# Mutating a minibinder against a Novosphingobium zinc-binding domain protein

The starting design is a 91-residue minibinder that lays a short strand along its target, a zinc-binding domain-containing protein from Novosphingobium, and adds contacts from four helices and their loops.

Target sequence: MARCADGLKIANSIFEAAAWSYSIRLTCKCGHTAVFDPHALWWLFERRGWNGSFVQAKRRFYCSECKKQRSWRFTAITLETCSDPPTISLPMPDEPVWKRAINRFRG

Starting design: QAGPHFEAASEEEYRLNERMLDRLAELIRNIRDPADRARAERAFREQAETGSARELIRLSREIAAIVERNYGDDPEAMEVLRKYREAYLPN

Predicted structure:
Amino acid sequence: MARCADGLKIANSIFEAAAWSYSIRLTCKCGHTAVFDPHALWWLFERRGWNGSFVQAKRRFYCSECKKQRSWRFTAITLETCSDPPTISLPMPDEPVWKRAINRFRG
Amino acid sequence: QAGPHFEAASEEEYRLNERMLDRLAELIRNIRDPADRARAERAFREQAETGSARELIRLSREIAAIVERNYGDDPEAMEVLRKYREAYLPN
């Protein structure tokens, strides 16, 4: 459920970030970052059937550089919204797919 | 995956991490000292919710310190903590 601060909507999920056109920045504990288009990231999660809440979504990614240096396979990341342009290219949803999803949310 | 340094976890990797976090949550719930238990429970909830890498690290250090203080003589618990440190704390 969305909340607002200072007139800006606070996204707690990938879908909400996409609905409000916020980019999504992933950061690993070692400081590496990447910025995703929220619609493309939403579409990835939809295709995979993954929970898109930020609490759950951040568990689906890892930093490959940190992984190379460890016996344990997972490295934690954080996920937050930002206004930066995306640096990562992922497949985008077709417009009708997205429009149906957003219409259900807003309608 | 053209993005620098980020890849999607396999289903196996995801489930292994989920099990580690579930076992850590169980250790936290079973801490005998009420103040340590409450502090660790709050930190565990907050580290799951934060979007800040600096806060993630700070909270993870707090969790690790409390768990080590309460379970330092338990080899199975310390193995869970070792995995948690590898995943959540810098080298």
């Amino acid at each position: 459920m969305a909340r607002c601060a200072d007139g800006l909507k606070i996204a707690n999920s990938i879908f909400e970030a996409a609905a409000w056109s916020y980019s999504i920045r992933l950061t690993c504990k070692c400081g590496h970052t990447a910025v995703f288009d929220p619609h493309a990231l939403w579409w990835l999660f939809e295709r995979r059937g993954w929970n898109g809440s930020f609490v759950q979504a951040k568990r689906r990614f890892y930093c490959s550089e940190c992984k190379k240096q460890r016996s344990w396979r997972f490295t934690a990341i954080t996920l937050e919204t930002c206004s930066d342009p995306p640096t990562i290219s992922l497949p985008m949803p077709d417009e009708p797919v997205w429009k149906r999803a957003i219409n259900r949310f807003r309608g | 995956q053209a993005g620098p340094h980020f890849e999607a976890a396999s289903e196996e990797e995801y489930r292994l991490n989920e099990r580690m976090l579930d076992r850590l949550a169980e250790l936290i719930r079973n801490i005998r000292d009420p103040a340590d238990r409450a502090r660790a429970e709050r930190a565990f909830r907050e580290q799951a919710e934060t979007g800040s890498a600096r806060e993630l690290i700070r909270l993870s250090r707090e969790i690790a310190a409390i768990v080590e203080r309460n379970y330092g003589d338990d080899p199975e618990a310390m193995e869970v903590l070792r995995k948690y440190r590898e995943a959540y704390l810098p080298n």

Binder E7 and A9 pair backbones with target Y62 and R60, while binder F6 nestles among the target's strands. Helix 1 presents glutamates to basic target residues, and helix 4 lies along the target loop from R70 to A76. All structures and binding verdicts here come from computation, not measurement.

## Candidate 1: E11F

Binder E11, in helix 1, hydrogen-bonds to target W50 and forms a salt bridge with target R60. Is E11F predicted to strengthen or weaken binding?

It is predicted to weaken it greatly. The phenylalanine finds no lasting contact, and helix 4 loses contacts with target W72. The likely cause is that a nonpolar ring cannot replace either of the carboxylate's interactions.

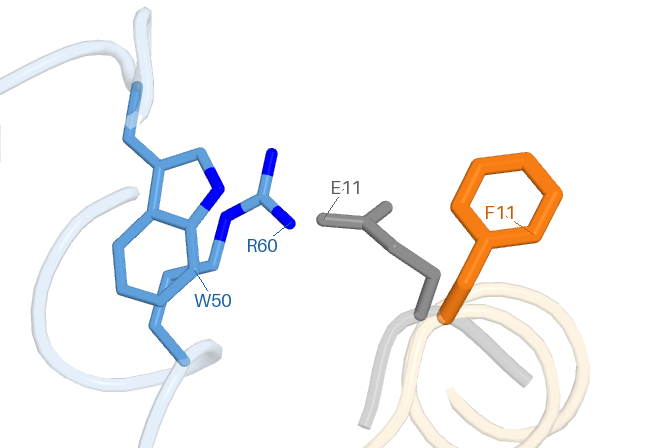
E11F, with the old side chain in gray, the new one in orange, and target W50 and R60 in blue. The close-ups each come from a single predicted structure, whose polar contacts are dashed; a bond that most other predictions lack is treated as absent in the text.

## Candidate 2: Y14E and P90T

Binder Y14, in helix 1, hydrogen-bonds to target Q56 and rests against R59 and R60. Binder P90, in the tail, only grazes target K29 and R70. Is Y14E with P90T favourable or unfavourable?

The pair is predicted to be strongly unfavourable. No reliable bound arrangement emerges, so contacts cannot show which mutation is responsible.

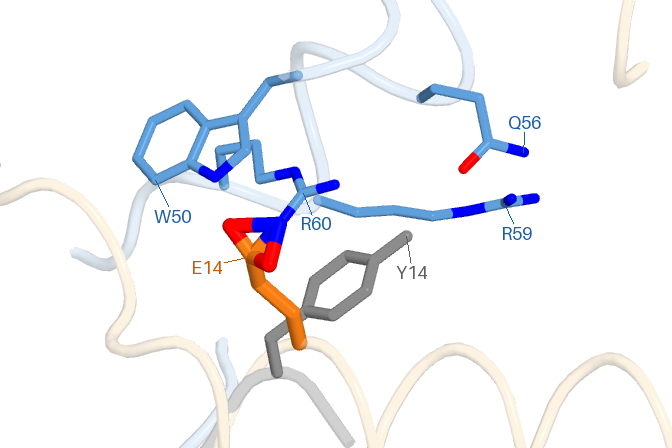
Y14E beside target W50, Q56, R59 and R60.

## Candidate 3: I57V

Binder I57, in helix 3, leans on target K29. Does I57V make the design bind better?

No, predicted binding stays about the same. Valine still reaches target K29, suggesting that isoleucine's extra carbon adds little. The starting design is kept.

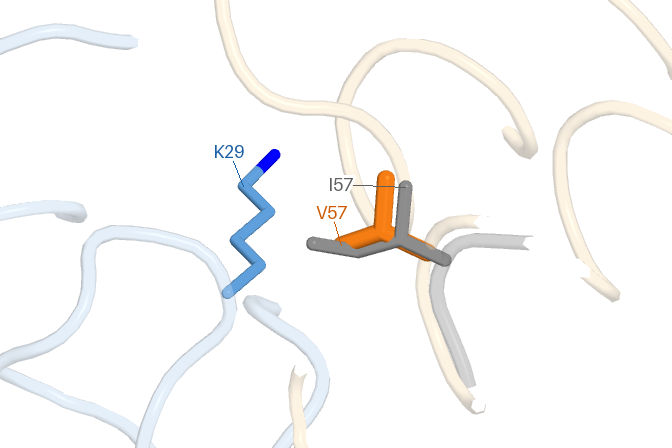
I57V beside target K29.

## Candidate 4: E11Y and E13Y

In helix 1, binder E11 engages target W50 and R60, while binder E13 pairs with the charge of target K67 and touches R73. Are E11Y and E13Y together expected to strengthen or weaken binding?

They are expected to weaken it sharply, and the binder can no longer be placed with confidence. Removing two salt bridges to a basic surface is a plausible cause.

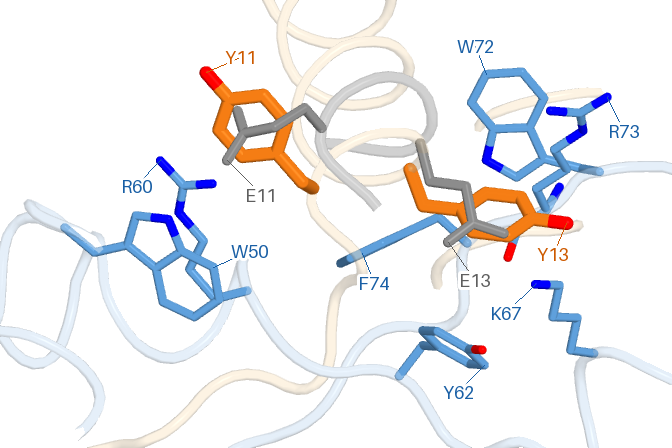
E11Y and E13Y laid onto the earlier design's pose, near target W50, R60, K67 and R73.

## Candidate 5: A8L

Binder A8, on the strand, touches only target W50. Is A8L favourable or unfavourable for binding?

It is predicted to be favourable. Leucine keeps target W50 and reaches L44 and F61, probably filling hydrophobic space that a methyl group leaves open. The gain comes despite a lost salt bridge between binder E18 and target R59. This becomes the best design so far.

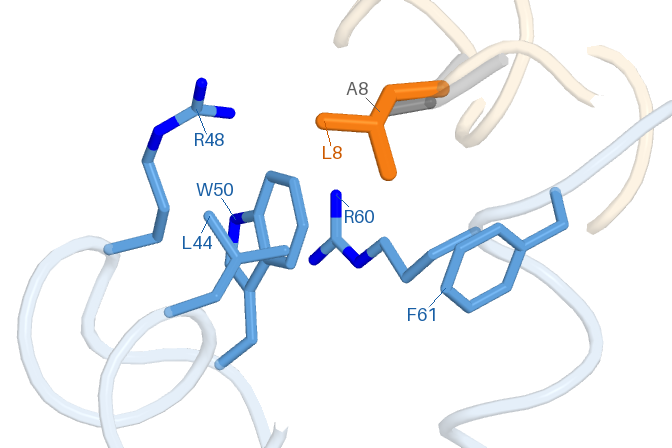
A8L among target L44, R48, W50, R60 and F61.

## Candidate 6: A9L and K83I

Binder A9, just past the strand, bonds to the backbone of target R60 and touches R60 and Y62. Binder K83, in helix 4, lies against target W72. Does adding A9L and K83I improve binding?

Yes, predicted binding goes up. Binder L9 keeps the old contacts and adds target F74, binder I83 stays on target W72, and the salt bridge from binder E18 returns. Better nonpolar packing against aromatic rings may explain the gain, though neither mutation can be credited alone. Both join A8L in the best design so far.

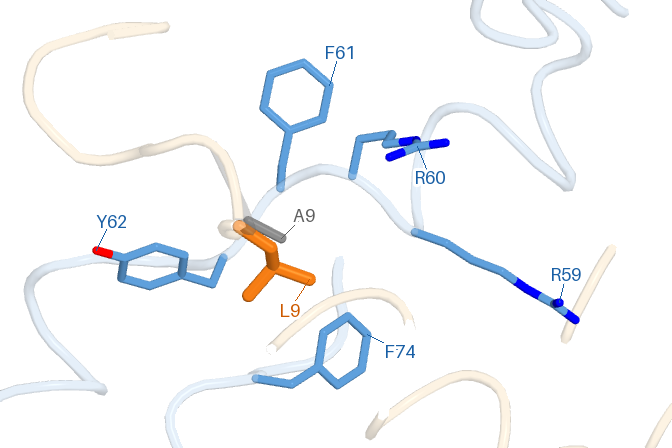
A9L near target R60, Y62 and F74.

## Candidate 7: A2V and E13D

Binder A2, in the opening loop, touches target F36 and F61, and binder E13 now forms its salt bridge with target R73. Is A2V with E13D predicted to strengthen or weaken binding?

Neither; predicted binding barely moves, and the pair is not kept. Valine has the same partners. The shorter aspartate touches target R73 without the salt bridge, which suggests that this bridge is dispensable.

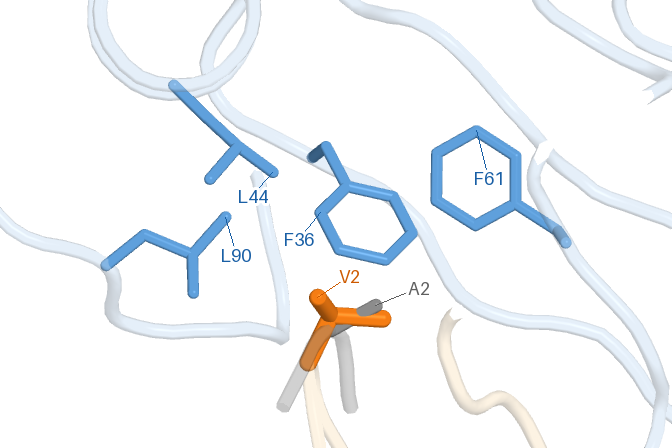
A2V near target F36, L44, F61 and L90.

## Candidate 8: Q47E

Binder Q47, in helix 2, hydrogen-bonds through its backbone to target K58. Is Q47E favourable or unfavourable?

It looks neutral in the prediction and is not adopted. The bond survives, as expected for a backbone contact, and the new charge forms no salt bridge with the target.

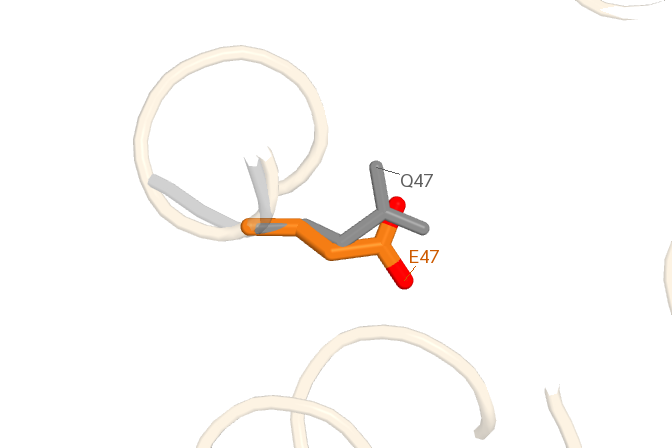
Q47E, with no target residue near enough to draw.

## Candidate 9: F6W and Y14E

Binder F6, on the strand, is surrounded by target L26, T27, C28, H32, T33, A34, C63 and I77. Binder Y14 rests on target R59 and R60. Do F6W and Y14E make the design bind better?

No, it is predicted to bind far worse, with no dependable placement on the target. Tryptophan may be too bulky, but candidate 2 shares both Y14E and this outcome, so losing the tyrosine is also a suspect.

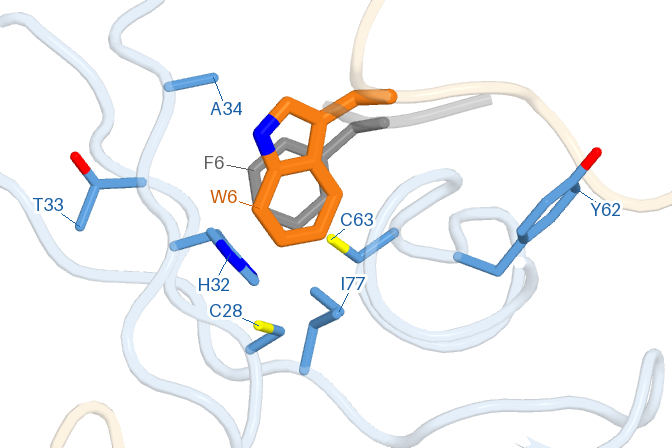
F6W among target C28, H32, A34, C63 and I77.

## Candidate 10: A2V

Binder A2 sits against target F36 and F61. Is A2V alone expected to strengthen or weaken binding?

Neither; computed binding is essentially unchanged. Valine meets the same rings and reaches nothing new, so its added bulk seems to offer little. Alanine stays.

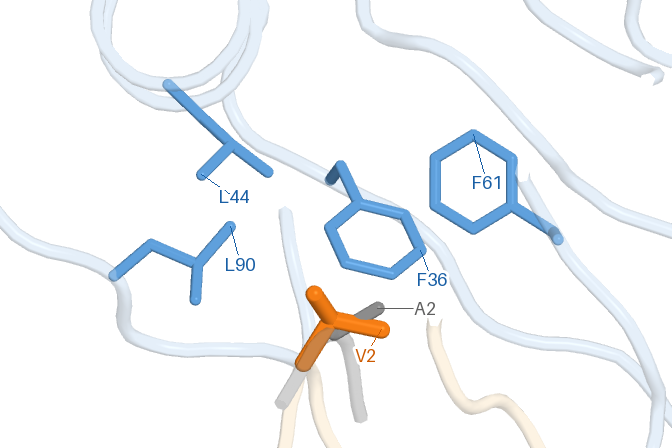
A2V beside target F36, L44, F61 and L90.

## Candidate 11: T50E and A87Q

Binder T50, in a loop, brushes target K58 and T78. Binder A87, in helix 4, touches target F74 and pairs backbones with target A76. Is T50E with A87Q favourable or unfavourable?

The prediction is strongly unfavourable. The backbone of binder E50 bonds to target K58. Binder Q87 bonds to the backbone of target F74 but loses A76, and binder A53 and I83 leave target T27 and W72. Glutamine may crowd a close fit, although T50E could contribute.

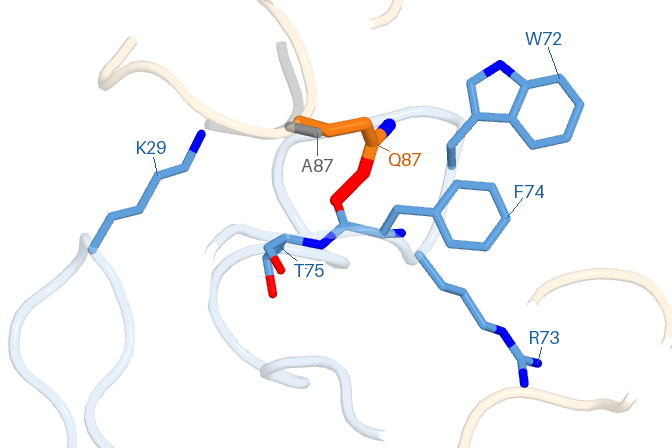
A87Q near target K29, W72, F74 and T75.

## Candidate 12: H5N

Binder H5, just before the strand, touches target H32 and bonds through its backbone to target S64. Does H5N improve binding?

No, modelled binding stays about level, and histidine is retained. Asparagine preserves these contacts, so the ring appears unnecessary.

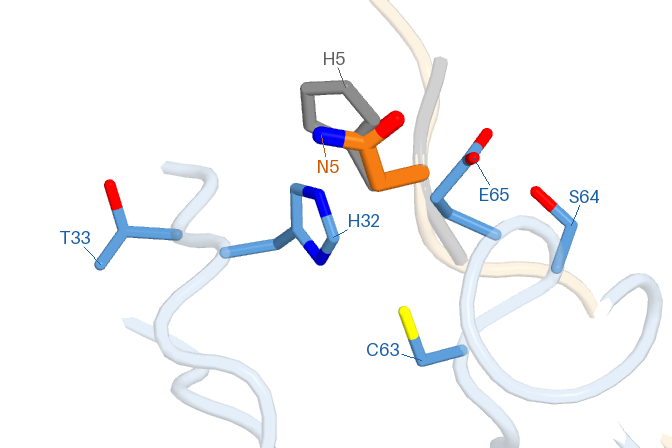
H5N near target H32, S64 and E65.

## Candidate 13: E86Q

Binder E86, in helix 4, hydrogen-bonds to the side chain and backbone of target S71 and lies against R70 and W72. Its own backbone bonds to target K29. Is E86Q predicted to strengthen or weaken binding?

It is predicted to weaken it. Glutamine keeps target K29 and W72 but loses S71 and R70. Since size hardly changes, this loop probably prefers the charged carboxylate, a stronger hydrogen-bond acceptor.

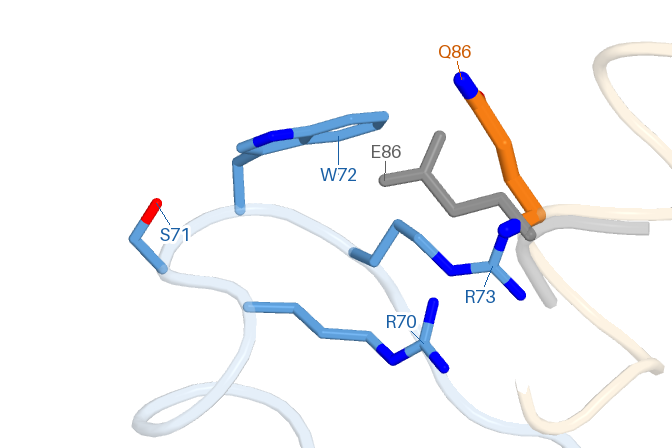
E86Q beside target R70, S71, W72 and R73.

## Candidate 14: E18V and Y88K

Binder E18, in helix 1, forms a salt bridge with target R59. Binder Y88, in helix 4, covers target F74 and A76. Is E18V with Y88K favourable or unfavourable?

It is predicted to be very unfavourable. Valine makes no persistent contact, and lysine keeps only target A76. Binder M20 and I83 now touch target F74, while binder L9 loses it. Both mutations make the binder more positive, which probably suits this basic surface poorly.

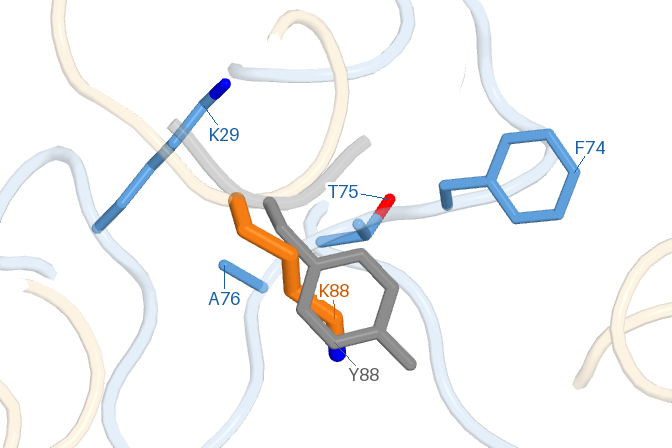
Y88K near target K29, F74, T75 and A76.

## Candidate 15: A87I and Y88L

Binder A87 and Y88 both meet target F74 and A76. Do A87I and Y88L make the design bind better?

No, predicted binding is worse. Isoleucine touches target W72 and F74 but loses the backbone bond to A76, and leucine merely skims target K29. That bond also disappears with A87Q, hinting that larger side chains displace helix 4, though neither is tested alone.

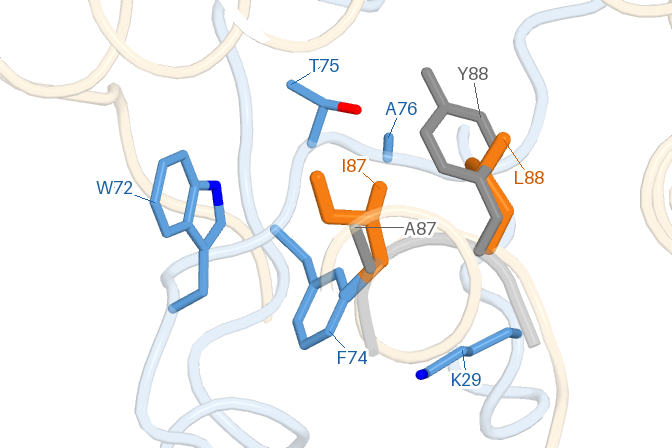
A87I and Y88L near target K29, W72, F74 and A76.

## Candidate 16: E86N

Binder E86 holds target S71 and also contacts K29, R70 and W72. Is E86N expected to strengthen or weaken binding?

It is expected to weaken it. Asparagine trades all those partners for target R73, which loses its salt bridge to binder E13. As with glutamine, a neutral amide seems unable to hold target S71.

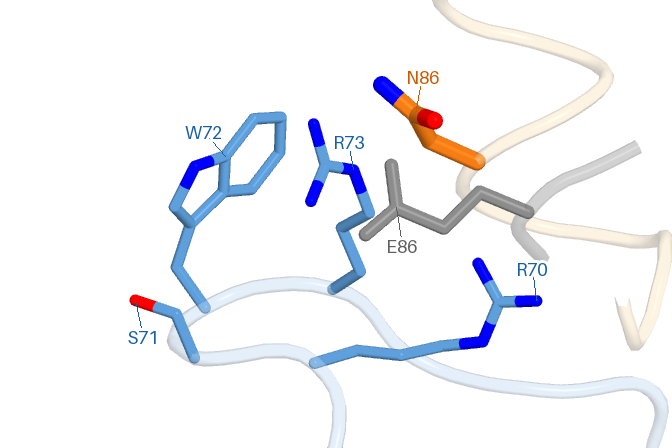
E86N beside target R70, S71, W72 and R73.

## Candidate 17: F6M and L9W

Binder F6 fills the site around target C28, A34 and I77, while binder L9 touches target R60, Y62 and F74. Is F6M with L9W favourable or unfavourable?

It is predicted to be unfavourable. Methionine keeps the same neighbours and tryptophan even adds target F61, so the local contacts do not explain the decline. Binder G51 and A53 lose target T78 and T27, perhaps reflecting a shifted fit.

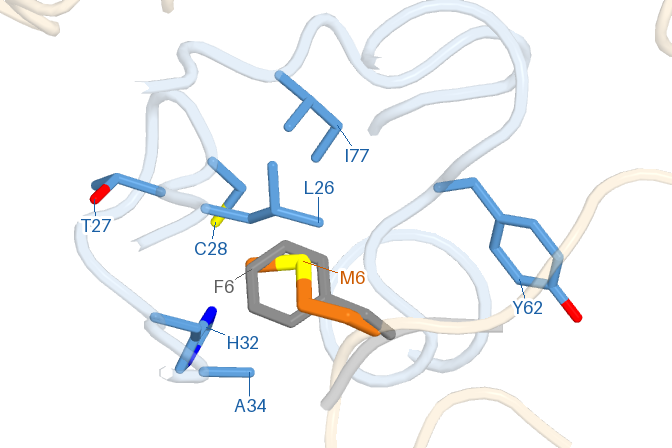
F6M among target L26, C28, H32, A34 and I77.

## What this target wants from a binder

The best design overall is candidate 6, carrying A8L, A9L and K83I. It has a confidently modelled interface and is predicted to bind far better than the start.

Final design: QAGPHFELLSEEEYRLNERMLDRLAELIRNIRDPADRARAERAFREQAETGSARELIRLSREIAAIVERNYGDDPEAMEVLRIYREAYLPN

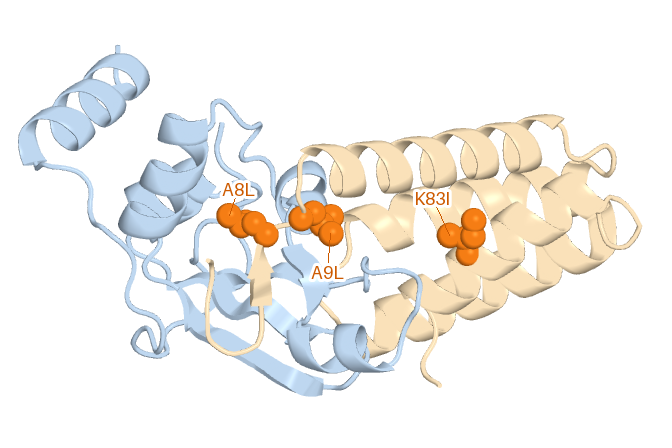
The final complex, with the target in pale blue, the binder in pale orange, and side chains that differ from the start as orange spheres.

The predictions favour a binder strand that pairs backbones with the target and carries substantial hydrophobic side chains: F6 among the target's strands, L8 against target L44, W50 and F61, and the adjoining L9 against target Y62 and F74. The benefit of binder L8 is shown alone, whereas L9 comes together with I83, which rests on target W72.

Around that core, they favour glutamates at binder positions 11, 18 and 86, facing target R60, R59 and S71 respectively. They also favour tyrosines at binder positions 14 and 88 and a small alanine at 87. The evidence for positions 6, 14, 18, 87 and 88 comes only from paired mutations.

Conservative changes at binder positions 2, 5, 13, 47 and 57 make little predicted difference. The changes to avoid are removing the carboxylates or tyrosine rings that face this basic surface, and adding bulk where helix 4 meets the target's backbone.